Side-chain substitutions in a minibinder against an LCCL domain-containing protein

The target is an LCCL domain-containing protein from Hucho hucho.

Target sequence: QIIVYVCVCVVTHYPPTTPSVVPAIECDVRAGKINLPEFIAKCPSDCKQTKSQIYGTGVFASISSICNAAIHSGVITNSGGKVIVRKMAGQNIYRGSNSHGLRSLSLPKWRESFVVSVGKPKKGVIYPSTLDYIPSRPTYSKTGEVEFFF

Starting minibinder: SIKEELENFASSFKDMSFSDQSEFLSLGGAQYALKDILKEDSSFSKEEQKLILDTIDYFKQMARIVRKKGLSDEEKEKRVSALLEKLEKFVASQ

In silico complex, binder last:
């Protein structure tokens, strides 16, 4: 229902904040952008087609996309689904491979790793809120234009 | 420190096979990885930011070598290794 506004840009009406449906993350969301040691993510369908980069096999560098890492590990298919992401210490090297129709790349030493799994999450493992995402910092170009990266 | 992190990154890259190095470079892997550090931490000085960006530039130069037509894999590897040595010395001097 559209609400007629005196100032449309200021006010929206929202349903109660208890919906049972959790939105999927974008296919290109990297594990390192979520500041939780362990969390649940809902992966949409068709992330394989995005070819979002992943680094490693089984254990991935945190710059890797969550959903394609999950497909590469075989824990979900290209139809998507819920995964549990667990952060781990960085490794001195990550070795790429071909797995489940995706190619992951090798990467030199990186500060943080993750693994993906399915099943029942441990008590207290939650979906990230917007506050759990690491914000992008603006980068100024030579002309003074602000650039944002996610 | 960021200097130490970049030294370790370069050292680990040096230990990768040339095949893995070539694939990483061809897909812009260094830009993908190292720009992420800049986005996560706004506390870097201008000098530290420049060090990260200059390091990325060395990797871009290596990527250009890998993409060059008419060079053997042996010659590409030689030139990439030479640039990597220069990068290591550059970072160490900072």

All structures and binding effects described here are computed estimates that no experiment has tested.

The first variant, A33->M in helix 3 of the binder, is predicted to weaken binding. In the starting design A33 rests against the target's W110, whereas with methionine the complex cannot be modeled reliably. The longer side chain may lack room beside the indole ring.

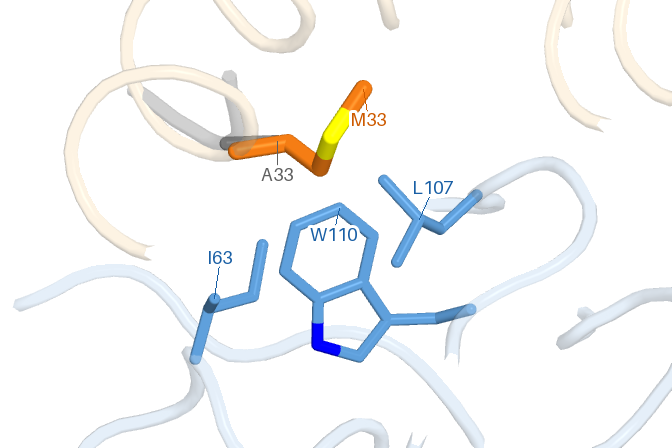
A33->M laid onto the earlier pose near target I63, L107 and W110, with the old side chain gray, the new one orange and target residues blue. Each close-up shows one of several predicted models, with close polar atoms joined by dashes; the text goes by what most predictions agree on, which may be fewer bonds.

A33->G ranks far lower than the starting design, which remains the incumbent, and also yields an uncertain pose. Glycine removes the methyl group that meets target W110 and tends to destabilize helices, and either effect could contribute.

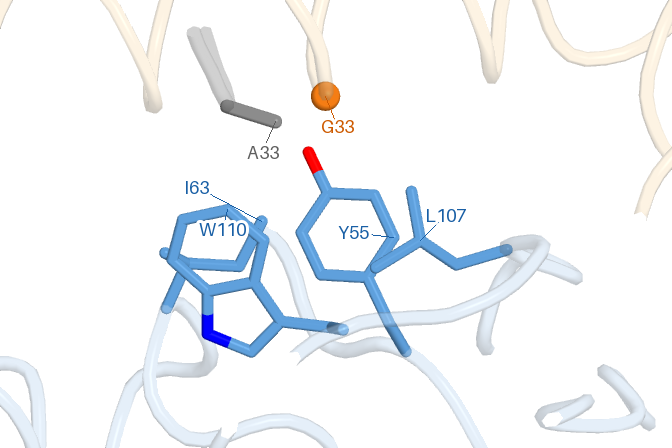
A33->G with target Y55, I63, L107 and W110.

In helix 2, E23->Q underperforms in silico. The glutamate forms a salt bridge with target R103 and lies against L105, while the variant has no dependable placement. Glutamine is similar in size but neutral, which suggests that the charge matters.

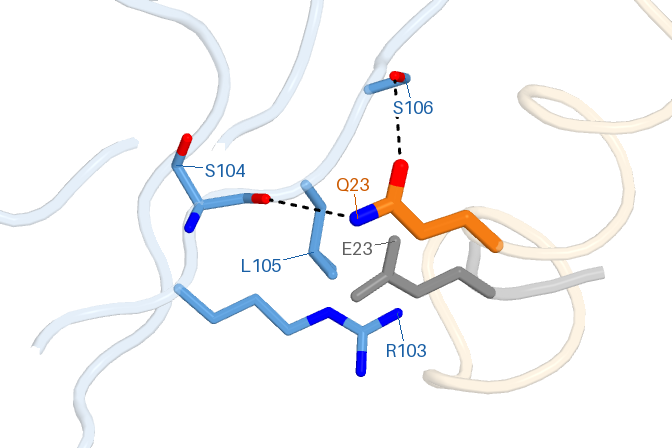
E23->Q with target R103, S104, L105 and S106.

F24->W, in the same helix, is predicted to bind worse. F24 fits against target Y55, L107 and P108, a largely hydrophobic patch. The tryptophan variant cannot be positioned with confidence, perhaps because its fused rings are too broad for the site.

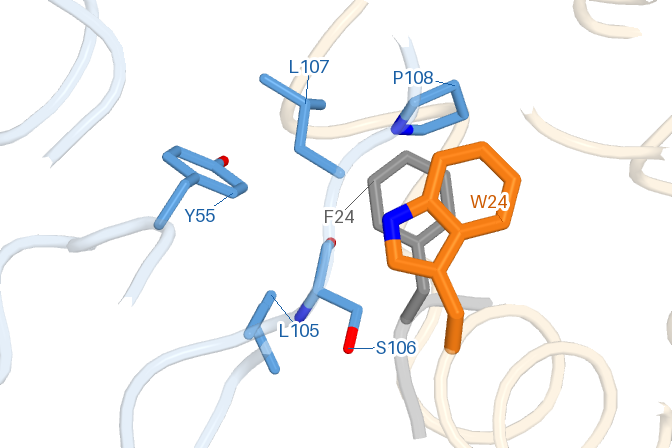
F24->W with target Y55, L105, S106, L107 and P108.

The helix 3 substitution I37->E ranks lower. Isoleucine contacts target W110 and R111; glutamate keeps the W110 contact and pairs with R111, but the binder's E5 loses its own salt bridge to that arginine. The variant thus appears to trade one ion pair for another while giving up hydrophobic surface.

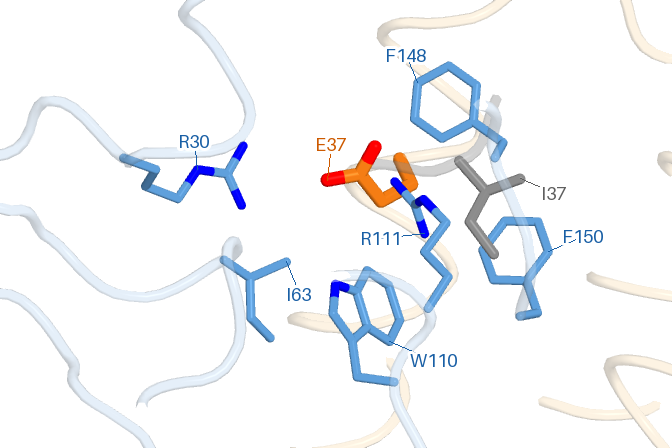
I37->E with target R30, I63, W110, R111, F148 and F150.

A33->E is predicted to weaken binding greatly, and no credible pose replaces the one in which alanine meets target W110. Glutamate would bring both bulk and charge to a close nonpolar contact.

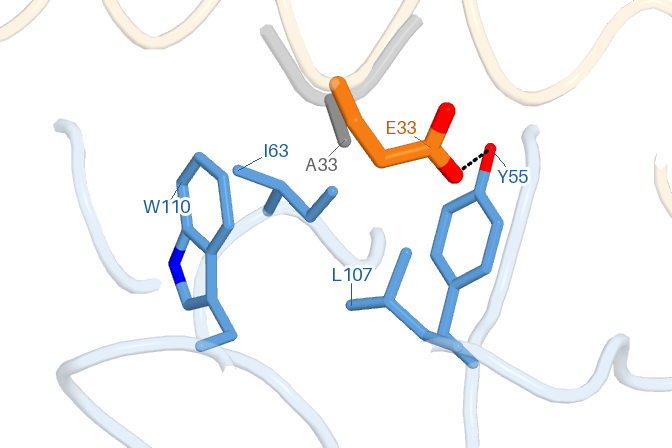
A33->E with target Y55, I63, L107 and W110.

A33->L also underperforms by a wide margin in silico, again without a reliable pose. Leucine is nonpolar, so hydrophobicity alone does not satisfy this position. Taken with methionine, glycine and glutamate, the result suggests that the space beside target W110 suits a methyl group and little more.

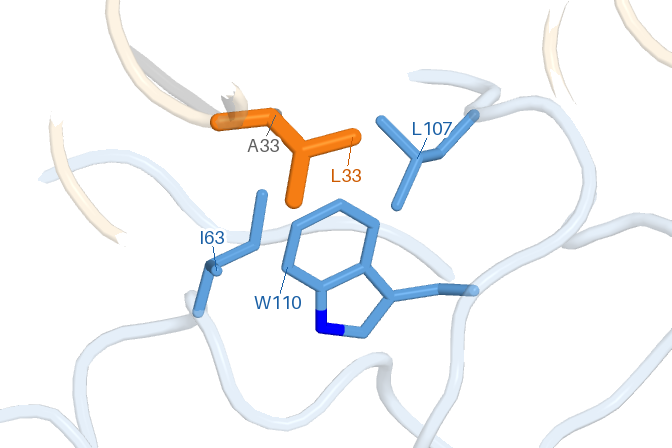
A33->L laid onto the earlier pose, with target I63, L107 and W110.

The neighboring substitution Y32->E is predicted to bind much worse. The tyrosine lies against target R30, Q53, Y55 and I63, and hydrogen bonds to R30 and the backbone of I63. The variant's placement is unresolved. Although glutamate could in principle pair with R30, it probably cannot replace the broad surface of the ring.

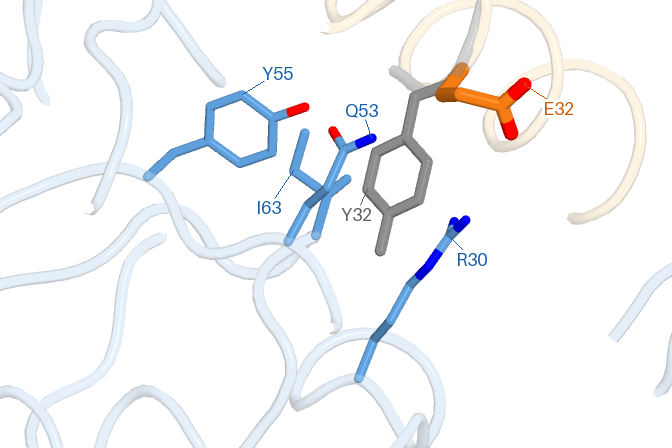
Y32->E laid onto the earlier pose, with target R30, Q53, Y55 and I63.

One helical turn further along, D36->S ranks far higher and becomes the incumbent. Aspartate forms a salt bridge with target R30 and contacts I63, whereas serine only grazes R30, I63 and W110. The bridge from binder E40 to target R111 also disappears. These losses do not explain the gain, though holding a carboxylate against the nonpolar I63 may cost more than its ion pair returns.

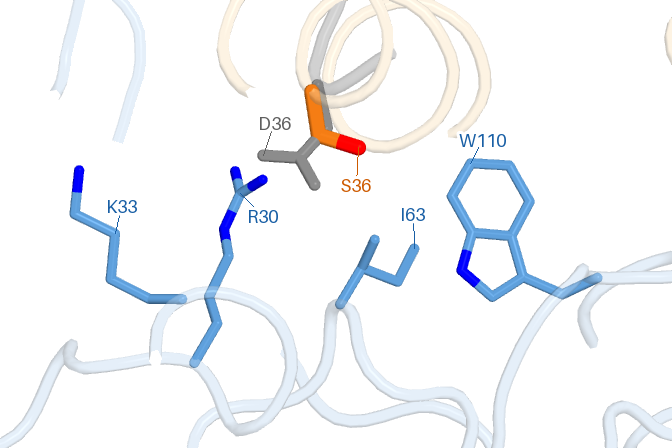
D36->S with target R30, K33, I63 and W110.

On this serine background, F9->Y in helix 1 is predicted to weaken binding sharply. F9 sits against target P108 and W110, but the variant adopts a different pose, with Y9 against Q53, Y55 and L105. The added hydroxyl may be poorly tolerated at the original nonpolar site.

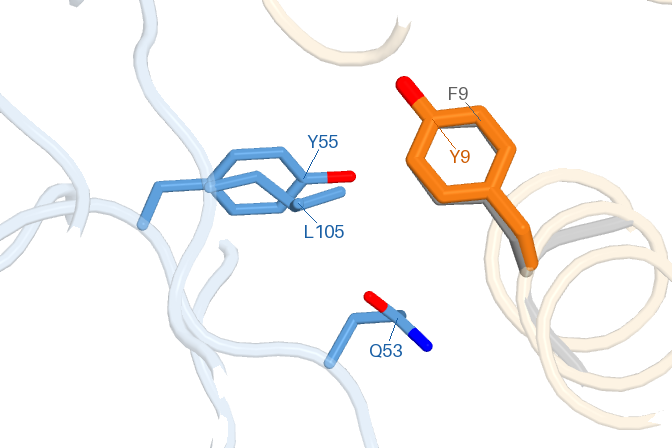
F9->Y with the old binder laid onto the new pose, and target Q53, Y55 and L105.

S12->G, also in helix 1, ranks far below the incumbent. Serine hydrogen bonds to the backbone of target N92 and K109 and contacts P108 and K109. With glycine the pose shifts, leaving position 12 only brushing target R30. Binder F9, F13 and M16 lose their contacts with target W110, P108 and S106, respectively, so the serine plausibly holds this part of the binder in register.

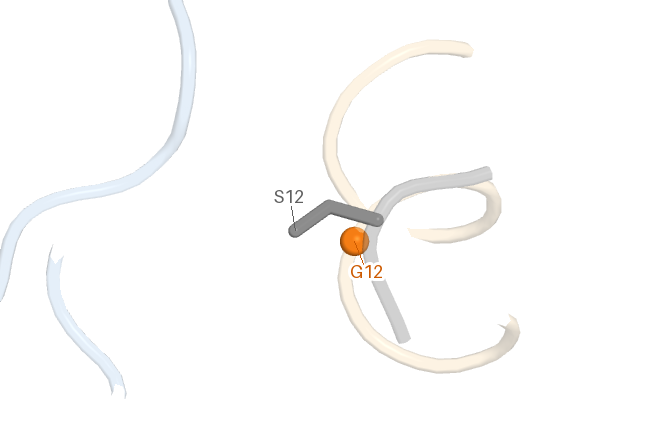
S12->G with the old binder laid onto the new pose, where no target residue is close enough to be drawn.

L27->K in helix 2 outperforms the incumbent in silico and replaces it. Leucine contacts target L105, and its backbone hydrogen bonds to Q53. Lysine keeps the L105 contact, presumably through its aliphatic stem, but loses the hydrogen bond and adds no salt bridge. The contacts leave the improvement unexplained.

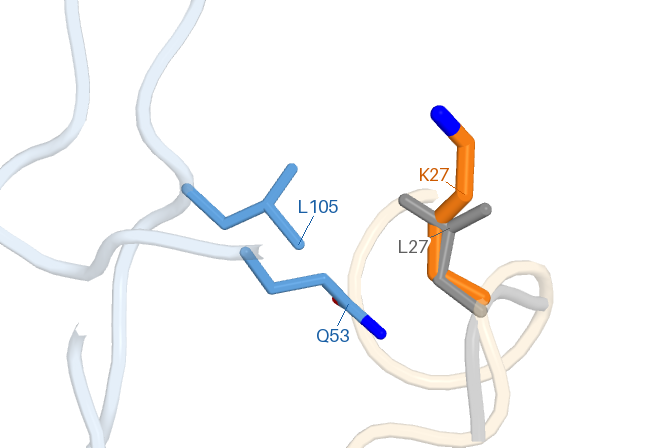
L27->K with target Q53 and L105.

With S36 and K27 in place, M16->F, in the loop between helices 1 and 2, is predicted to bind worse. Methionine touches target S106 and P108, and phenylalanine extends this to I93 and L107. Binder F9 gains a contact with target L107, and Y32 a backbone hydrogen bond to R30. However, binder D20 loses its hydrogen bond to target S106, and Y32 its bond to the I63 backbone. The rigid ring may buy extra packing at the expense of polar geometry nearby.

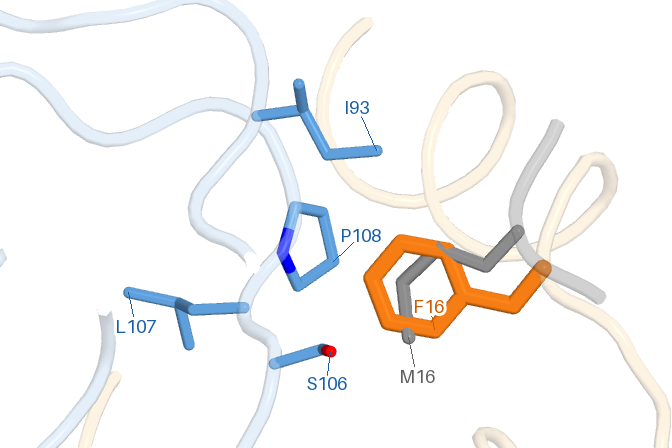
M16->F with target I93, S106, L107 and P108.

L34->R in helix 3 ranks much lower, and its pose is uncertain. L34 makes only marginal contact with target W110, so lost interface packing hardly accounts for the result. Arginine might instead disturb the packing of the binder's own helices.

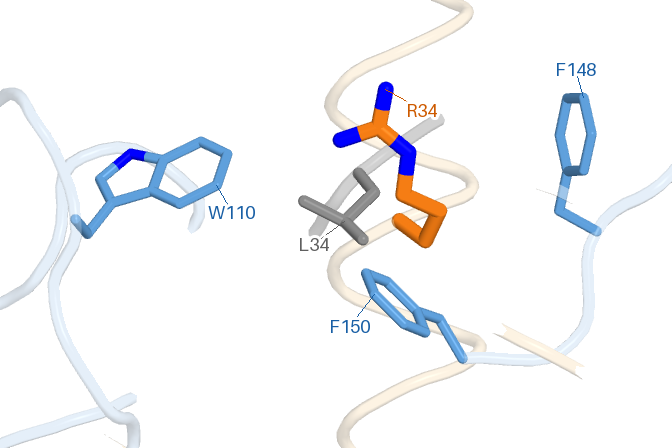
L34->R with target W110, F148 and F150.

S36->I is predicted to strengthen binding and is carried forward. Where serine merely skims the target, isoleucine packs against R30 and I63. Binder E40 gains salt bridges to target R30 and K33, and binder D41 gains one to R111, while Y32 loses its hydrogen bond to R30. Since serine improves on aspartate and isoleucine on serine, position 36 seems to prefer an uncharged residue, ideally one with nonpolar surface to offer I63.

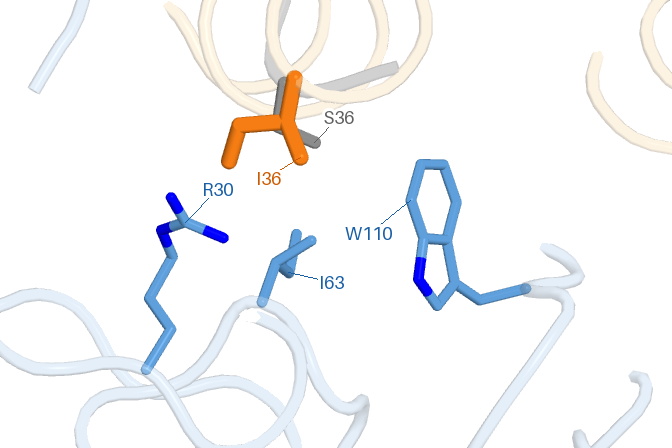
S36->I with target R30, I63 and W110.

This last variant is the best design overall. It differs from the start by L27->K and D36->I, ranks far higher, and has a confidently predicted interface.

Final minibinder: SIKEELENFASSFKDMSFSDQSEFLSKGGAQYALKIILKEDSSFSKEEQKLILDTIDYFKQMARIVRKKGLSDEEKEKRVSALLEKLEKFVASQ

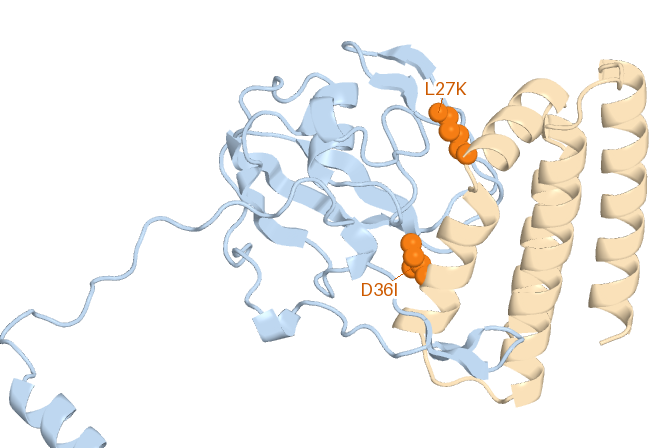
The final complex, with the target pale blue, the binder pale orange and the side chains that differ from the start as orange spheres.

The predictions favor a binder that closely fits the target's stretch from L105 to W110, together with Y55 and I63. The fit is carried by phenylalanines at binder positions 9 and 24, a flexible methionine at 16, tyrosine at 32, alanine at 33 and isoleucine at 37. Serine at 12 supplies hydrogen bonds to the target backbone, isoleucine is the preferred residue of those tried at 36, and lysine is favored over leucine at 27.

Around this core, the models place acidic binder residues opposite basic target residues: E23 with R103, E5 and D41 with R111, E40 with R30 and K33, and D54 and D57 with K142. Of these acidic positions, only 23 is probed directly. The predictions disfavor acidic side chains at 32, 33, 36 and 37, even where a salt bridge forms, as well as glycine at 12 or 33, glutamine at 23, arginine at 34, and the larger side chains tried at 9, 16, 24 and 33.